Designing a nanobody against an EF-Tu-like protein from Ruania

The target is a Ruania protein containing a domain like that of translation elongation factor EF-Tu.

Target sequence, possibly a single domain: MFWRKRKAKDSATTTGPTEFTAGSLTVESVFTITGRGTVVAGTVDSGSLAEGQHVTVLRSGQVVVASRIAGVEMFQQRGTVAEAGVQAGLLLEGVHRTMVEPGDVVVG

The site is mostly strand surface. It includes the target's small A22, G23 and S24, nonpolar L58, V63, V105 and V107, and polar T26, D45, S46, H54, T56 and Q62. The binder is a 117-residue nanobody, with binding loops CDR1, CDR2 and CDR3 on a framework. Numbering is sequential along each chain, not by an antibody scheme.

Starting design: EVQLVESGGGLVQPGGSLRLSCVGSGRIDGLVLWGWYRQAPGQEPEFLARISEDGTTDYADSVKGRFTISRDLAKSTVYLQMDYLKPEDTAVYYCNAFNLKTKRFAWGQGTQVTVSS

The two are predicted to dock like this:
Amino acid sequence: MFWRKRKAKDSATTTGPTEFTAGSLTVESVFTITGRGTVVAGTVDSGSLAEGQHVTVLRSGQVVVASRIAGVEMFQQRGTVAEAGVQAGLLLEGVHRTMVEPGDVVVG
Amino acid sequence: EVQLVESGGGLVQPGGSLRLSCVGSGRIDGLVLWGWYRQAPGQEPEFLARISEDGTTDYADSVKGRFTISRDLAKSTVYLQMDYLKPEDTAVYYCNAFNLKTKRFAWGQGTQVTVSS
């Protein structure tokens, strides 16, 4: 609790620092990159999603597959972390493109 | 309104065990993917374990084989059994769950675990 010593004035429903370590992205499109695998693209809904993070793909609240983010791609940005509001592509370890579809939610 | 509360933290010797509990109250019907994270001083929070609605579990490599997540069907409680504890497991431990409607996580306030020789 100390690292959140200030209950943010308007954040009774959210706590600042912990949200950037767990996040979600609603999939808008799915690509295959030859030699690398499947990328799911969309806008980060909340929190943050980072390279190395364990994630679960949900479809209508049900588990589709569990994976790890092997890479994060952002337009004209460098880094391994995509924050809420950012449009990003997530390279998912061991996921075939046929396993995921637009509307799925990547959560982790 | 949703509230998650962790308990069971404390001081333990290296090699010891603790079981953490996370109790949810309020509007918890839409919460899924209950899980555990920890944060040591000066570090980013680290994912530890997650349990899905169908009972499937996922663990960080750093704790696989030592930590076990479970859920009590009687209600609203998720556990983290921690065995073979090491000084590097010292941290504040947080539970969380994902809200399907808001697409945001609900977090507990944390419980301190200290492993000291």

All structures and binding outcomes here are computed, not measured. Each round edits the best design so far and is compared with it.

1. Does the R50E and R104S variant improve binding? No, a large regression is predicted. The binder's R50 in CDR2 only grazes the target around H54 and T56, and its R104 in CDR3 grazes the target's T14 and S46. The variant has no reliable placement on the target. Two positive charges go and a negative one arrives, but such faint contacts do not explain the loss. The starting design stays.

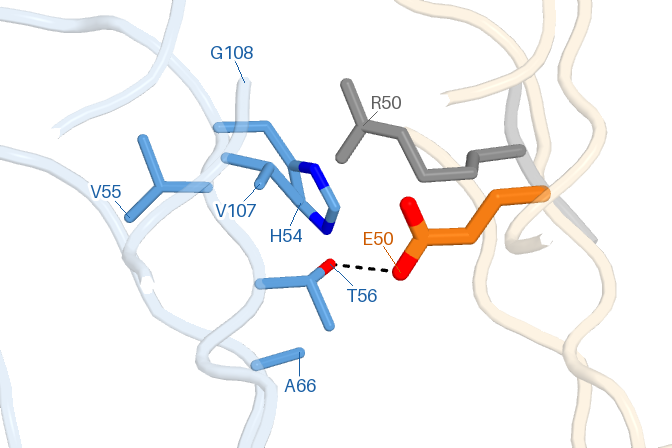
R50E near the target's H54, T56 and V107, with the old side chain gray, the new one orange and target residues blue. Only one of the repeated predictions is pictured each time, with dashes for its possible hydrogen bonds; some don't hold up in repeat predictions, and the text doesn't count them.

2. I'm worried S52G might wreck binding. Should I be? No, predicted binding stays about the same. Serine or glycine, this CDR2 residue merely brushes the target's V63, so the hydroxyl seems dispensable. The binder shifts, gaining contact with the target's F20, V63 and A66 while losing some with L58 and G61. The edit is not kept.

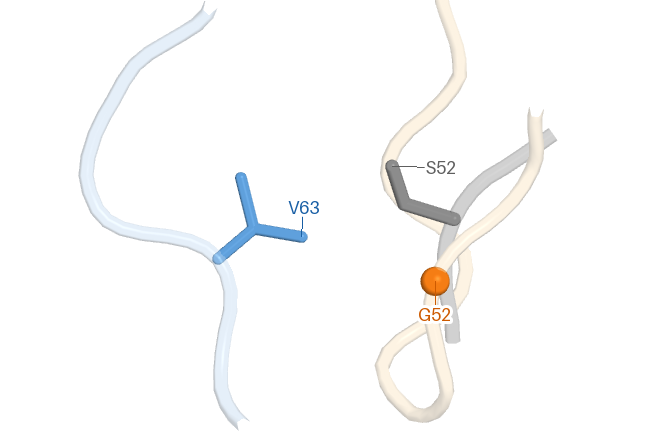
S52G beside the target's V63.

3. Should I expect F105I to boost binding? Yes, a boost is predicted. In CDR3, the binder's F105 lies against the target's A22, G23 and V107. The smaller isoleucine keeps only A22, but the binder's F98 now reaches the target's L58. Better seating of that neighboring ring may outweigh the lost contact. This becomes the best design so far.

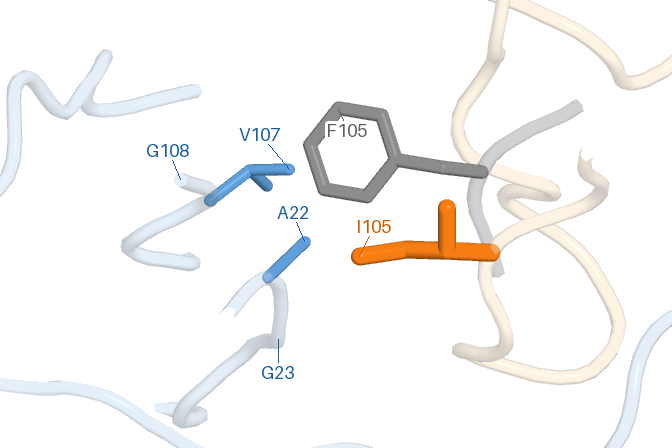
F105I by the target's A22, G23 and V107.

4. In the model, do F98L, R104Y and I105Y tighten or loosen the complex? They loosen it greatly. All are in CDR3, where the binder's F98 rests on the target's S24, L58, V105 and V107, R104 skims the target's S46, and I105 meets its A22. No dependable arrangement emerges. Losing the F98 ring is a plausible cause, though this round cannot separate the edits. None is kept.

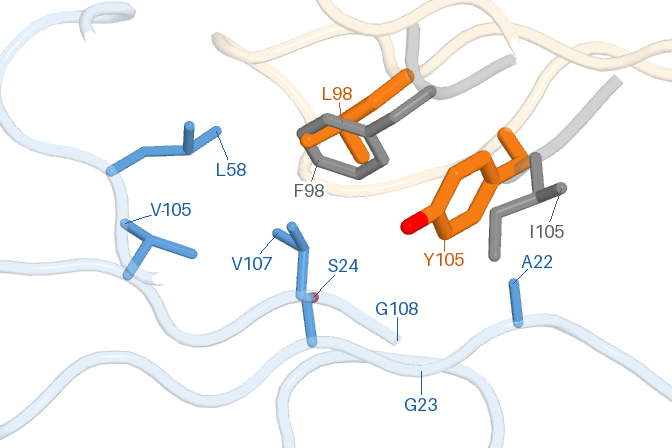
I105Y and F98L near the target's A22, S24, L58, V105 and V107.

5. Is S52D an improvement? No, predicted binding falls sharply. The binder's S52 hardly meets the target's V63, yet with aspartate the model finds no convincing complex. Since glycine is tolerated, the trouble probably lies in added charge or bulk near a nonpolar valine, not in losing serine. The edit is dropped.

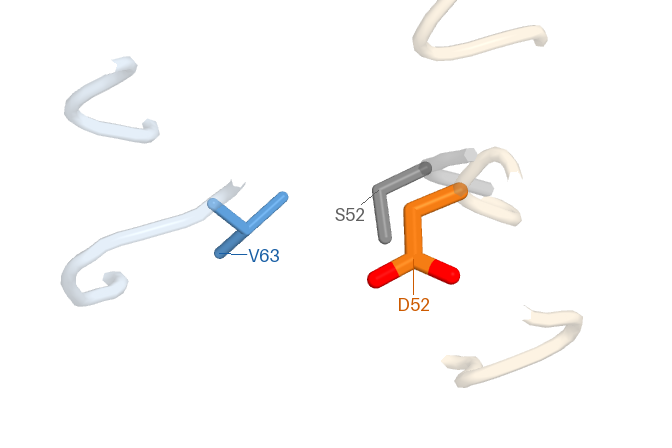
S52D next to the target's V63.

6. Should I worry that K103Y and R104H might damage binding? Yes, it is predicted to become far worse. The binder's K103 hydrogen-bonds to the target's T26 and lies against its acidic D45. Tyrosine keeps the backbone bonds to the target's S24 and S46 and adds contact with V105, but loses the T26 bond and the positive charge, and the binder shifts. Position 104 stays peripheral, so losing lysine is the likelier, though unproven, cause. Both edits are discarded.

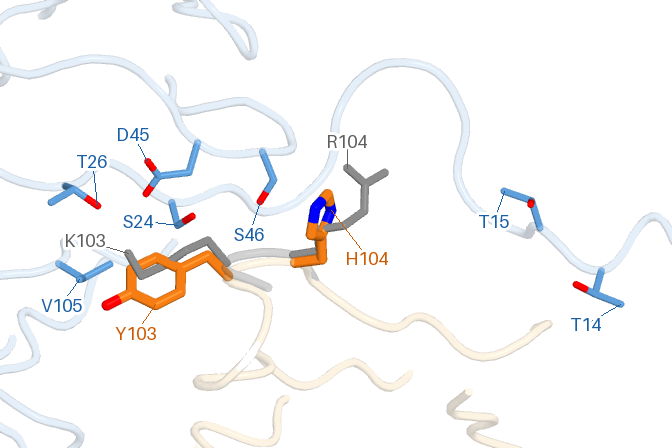
K103Y and R104H near the target's S24, T26, D45 and S46.

7. Can I expect a boost from L33D, N96S and A106L? No, expect a steep decline in modelled binding. The binder's L33 in CDR1 sits on the target's T56, L58 and V107, whereas N96 and A106 in CDR3 make little or no contact. The variant cannot be placed with confidence. Pressing aspartate against a largely nonpolar patch is probably costly, although the other edits may contribute. None carries forward.

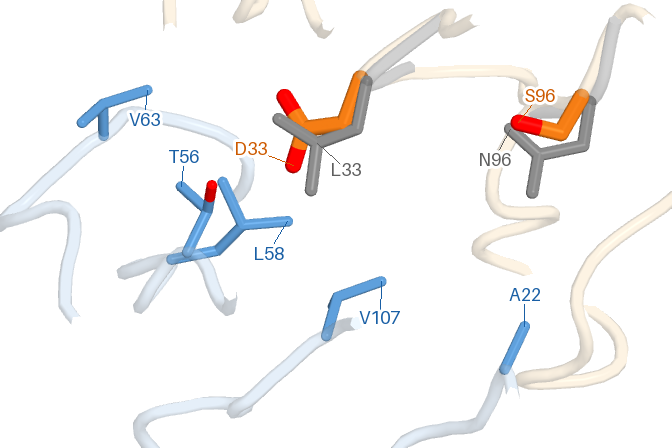
L33D and N96S laid onto the earlier design's pose, near the target's A22, T56, L58 and V107.

8. Do W34F, D54S and I105F tighten or loosen the modelled complex? They tighten it. The binder's position 34 in CDR1 makes no lasting target contact either way, and position 54 in CDR2 goes from skimming the target's V63 to skimming Q62. The restored F105 again covers the target's A22, G23 and V107, and the binder's L100 and K103 gain its V105. Since isoleucine did better in round 3, the preference at 105 may depend on the other edits. All three enter the best design so far.

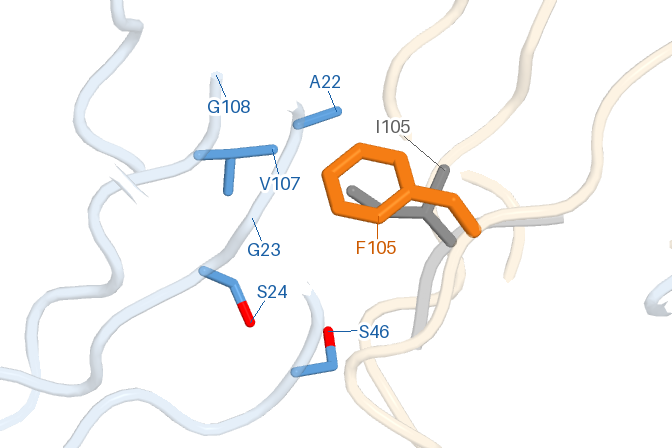
I105F by the target's A22, G23 and V107.

9. Does the K103R and F105W variant bind better? No, a major regression is predicted. The binder's R103 keeps the bond to the target's T26 and forms a salt bridge with its D45, while W105 reaches the target's G108 and hydrogen-bonds to its G23 backbone. But the binder shifts, and its L33, R50 and T56 lose contacts with the target's V107, H54 and V63, respectively. The larger side chains may gain locally at the expense of overall fit. Neither is kept.

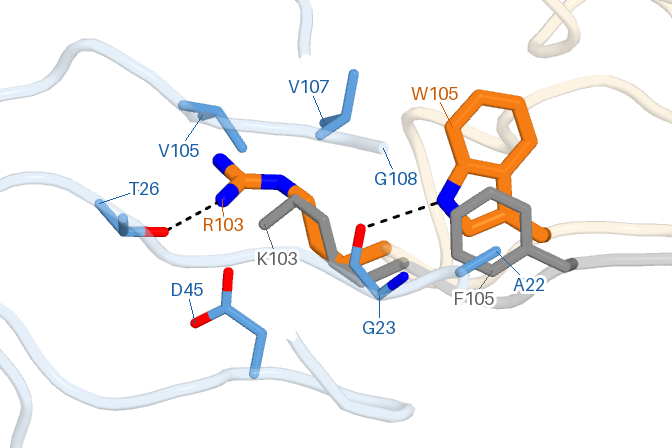
F105W and K103R near the target's G23, T26, D45 and G108.

10. Might R50L, D58H and L100V wreck binding? Yes, the prediction is much worse. In CDR2, the binder's R50 now hydrogen-bonds to the target's T56 and H54 backbone, and D58 also bonds to that histidine. The binder's L100 in CDR3 touches the target's V105. No trustworthy complex results, perhaps because leucine cannot make the arginine's bonds and histidine replaces the aspartate poorly. The edits are dropped.

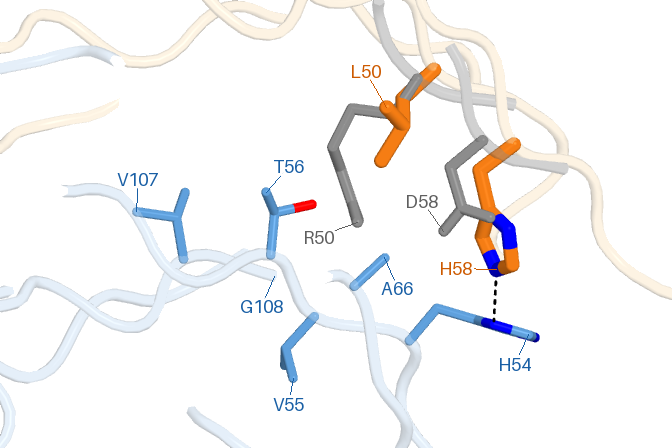
D58H and R50L near the target's H54, T56 and A66.

11. Should I expect L33F and F105E to strengthen binding? No, little change is predicted. The binder, however, docks differently. Its F33 leaves the target's T56, L58 and V107 for a patch including I33, V39 and L91, and its E105 meets the target's F31 instead of A22, G23 and V107. The similar outcome therefore does not show that the original site accepts these edits. They are not kept.

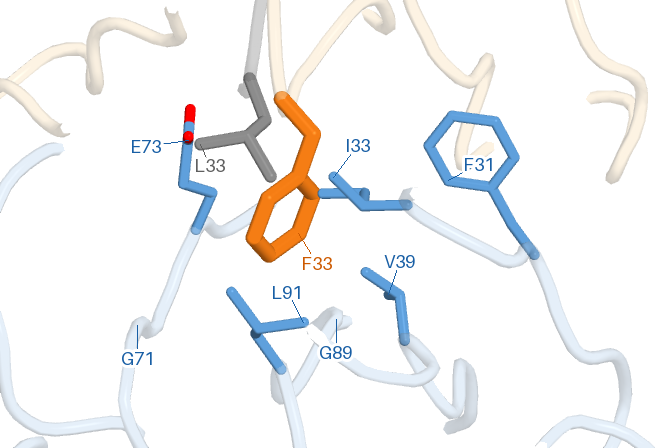
L33F with the old binder laid onto the new pose, near the target's I33, V39, E73 and L91.

12. In the model, does F98L alone tighten or loosen the complex? It loosens it severely. The binder's F98 spans the target's S24, L58, V105 and V107, and with leucine no reliable docking remains. Being nonpolar is apparently not enough: this patch seems to need the broad, flat ring. That could also account for round 4. Phenylalanine stays.

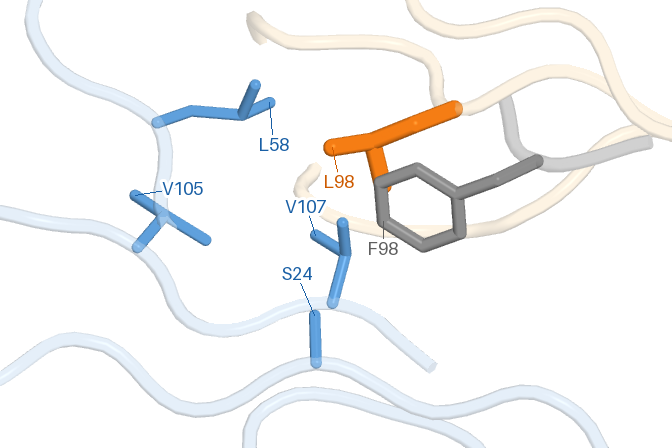
F98L against the target's S24, L58, V105 and V107.

13. Do L33R and F98S represent an improvement? No, predicted binding is far poorer. The binder's L33 and F98 both cover the target's L58 and V107, and the variant has no credible placement. A charged arginine and a small polar serine probably suit that greasy surface badly, though losing F98 might suffice. Both are rejected.

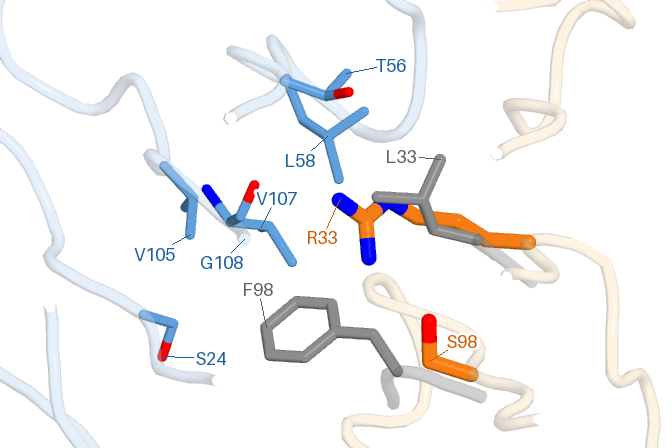
F98S and L33R laid onto the earlier design's pose, near the target's L58, V105 and V107.

14. I'm uneasy about Y59S and N96R. Should I be? Yes, binding is predicted to worsen. The binder's position 59 in CDR2 loses a faint touch on the target's H54, while R96 gains a hydrogen bond to its G108 backbone. The binder shifts: framework Q39 engages the target's P17 and T18, but F47 and R50 lose contacts with the target's H54, and the binder's T56 leaves V63. The new bonds apparently do not repay those losses. Neither edit stays.

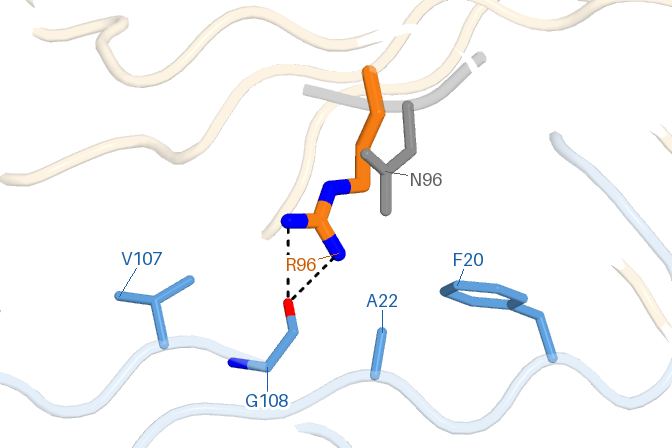
N96R near the target's A22, V107 and G108.

15. Are R50K, Y59R and F105E likely to boost binding? No, a large decline is predicted. The edits replace the binder's R50, bonded to the target's H54 and T56, its peripheral Y59, and the F105 ring lying on the target's A22, G23 and V107. The model settles on no convincing arrangement. Glutamate seems ill suited to that nonpolar patch, consistent with the relocation in round 11, but is not tested alone. All are dropped.

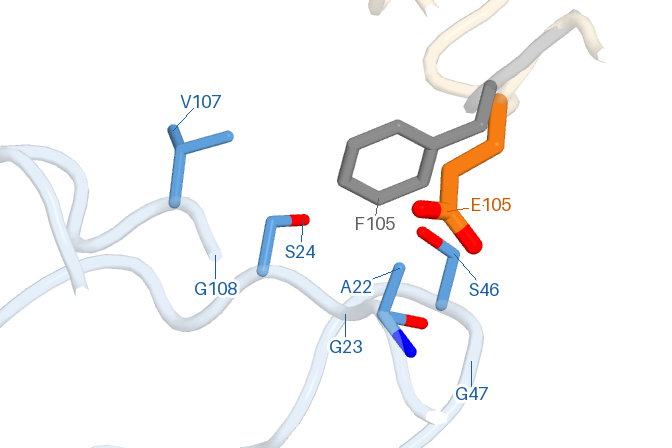
F105E laid onto the earlier design's pose, near the target's A22, G23 and V107.

16. Do R50S, S52R and F98L tighten or loosen the computed complex? They loosen it drastically. In the binder, serine shortens the hydrogen-bonding side chain at 50, arginine adds bulk and charge near the target's V63, and leucine removes the ring at 98. No dependable complex appears. F98L does this by itself, so little can be learned about the other two. None is retained.

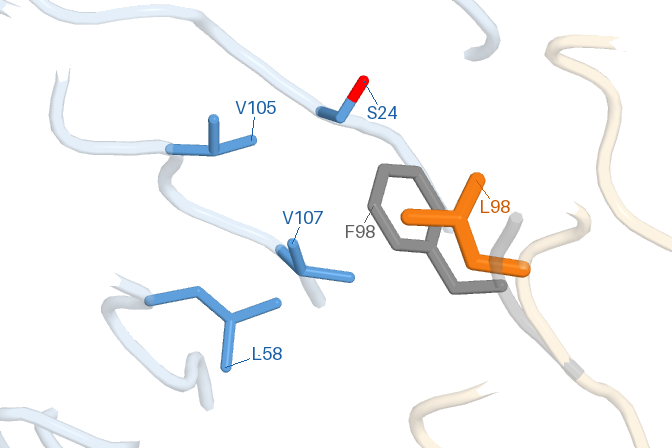
F98L laid onto the earlier design's pose, by the target's S24, L58, V105 and V107.

17. Is the R50N and E53L variant an improvement? Yes, an improvement is predicted. The binder's shorter N50 keeps the hydrogen bond to the target's T56 but gives up the one to H54, and position 53 in CDR2 stays out of steady contact. The binder shifts, so its S54 bonds to the target's Q62, its V32 meets G61 and its F105 reaches G108, while its L33 and L100 lose some packing. A compact polar residue at 50 may permit this seating, though E53L could contribute. Both join the best design so far.

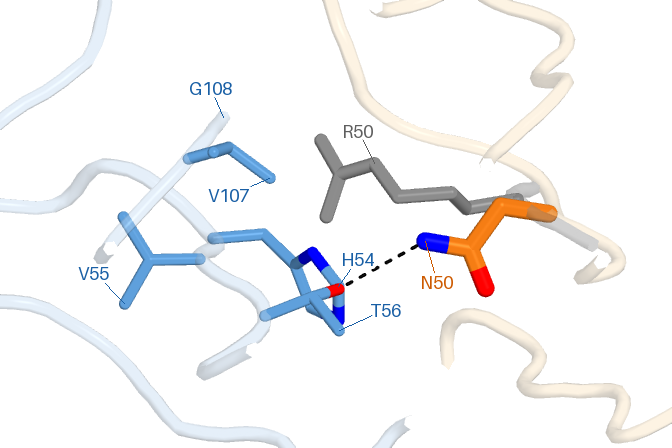
R50N near the target's H54 and T56.

18. Should I fear that N50R and S54D will hurt binding? Yes, it is predicted to weaken. The binder's R50 regains the bond to the target's H54 backbone, but D54 loses serine's bond to the target's Q62. The binder's V32 and F105 also lose the target's G61 and G108, although other contacts return. This suggests that N50, S54 or both matter, without separating them. The reversals are not kept.

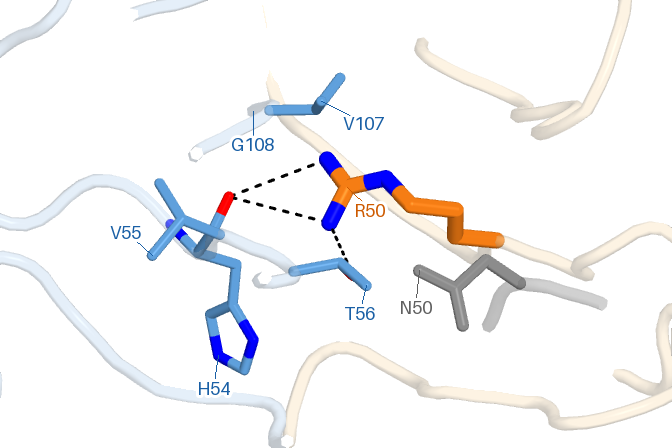
N50R near the target's H54 and T56.

19. Should I expect T56D to boost binding? No, expect essentially no change in the prediction. Threonine and aspartate at this CDR2 position both lie against the target's V63, and the binder's Q39 gains contact with the target's T18. Unlike position 52, this spot accepts a negative charge, perhaps because it can point toward solvent. The edit is not kept.

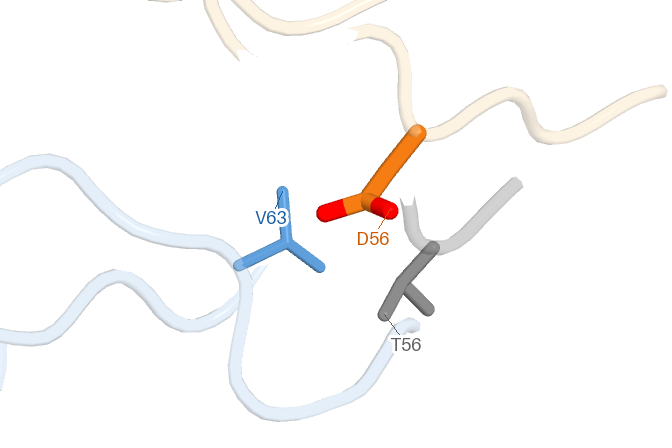
T56D beside the target's V63.

The best design overall comes from round 17 and differs from the start by W34F, R50N, E53L and D54S. It is predicted to bind far better, with a confidently modelled interface.

Final design: EVQLVESGGGLVQPGGSLRLSCVGSGRIDGLVLFGWYRQAPGQEPEFLANISLSGTTDYADSVKGRFTISRDLAKSTVYLQMDYLKPEDTAVYYCNAFNLKTKRFAWGQGTQVTVSS

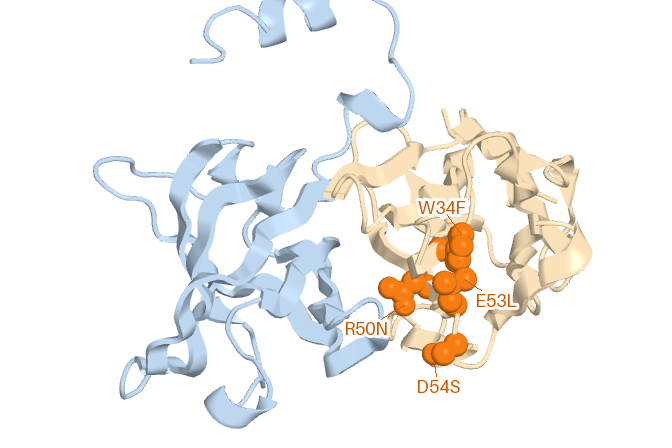
The whole final complex, with the target pale blue, the binder pale orange and side chains that differ from the start as orange spheres.

What does this target want from a binder? The predictions favor nonpolar cover for its strands. The clearest requirement is the binder's F98 over the target's S24, L58, V105 and V107, where even leucine fails. The binder's position 105 takes phenylalanine or isoleucine against the target's A22, depending on context. Its L33 rests on the target's T56, and framework P45, Y94 and W107 cover the area around the target's P17 and F20.

Around this core, the predictions favor keeping the binder's K103 by the target's T26 and D45, and compact hydrogen-bonding side chains in CDR2: N50 to the target's T56, S54 to its Q62 and D58 to its H54. Support for these comes from combined edits, so individual contributions are uncertain.

The predictions argue against aspartate at the binder's position 52 and, less directly, against charge at 33 or 105 and enlarging 103 and 105 together. An extra hydrogen bond or salt bridge is no sure gain when the rest of the binder loses its fit.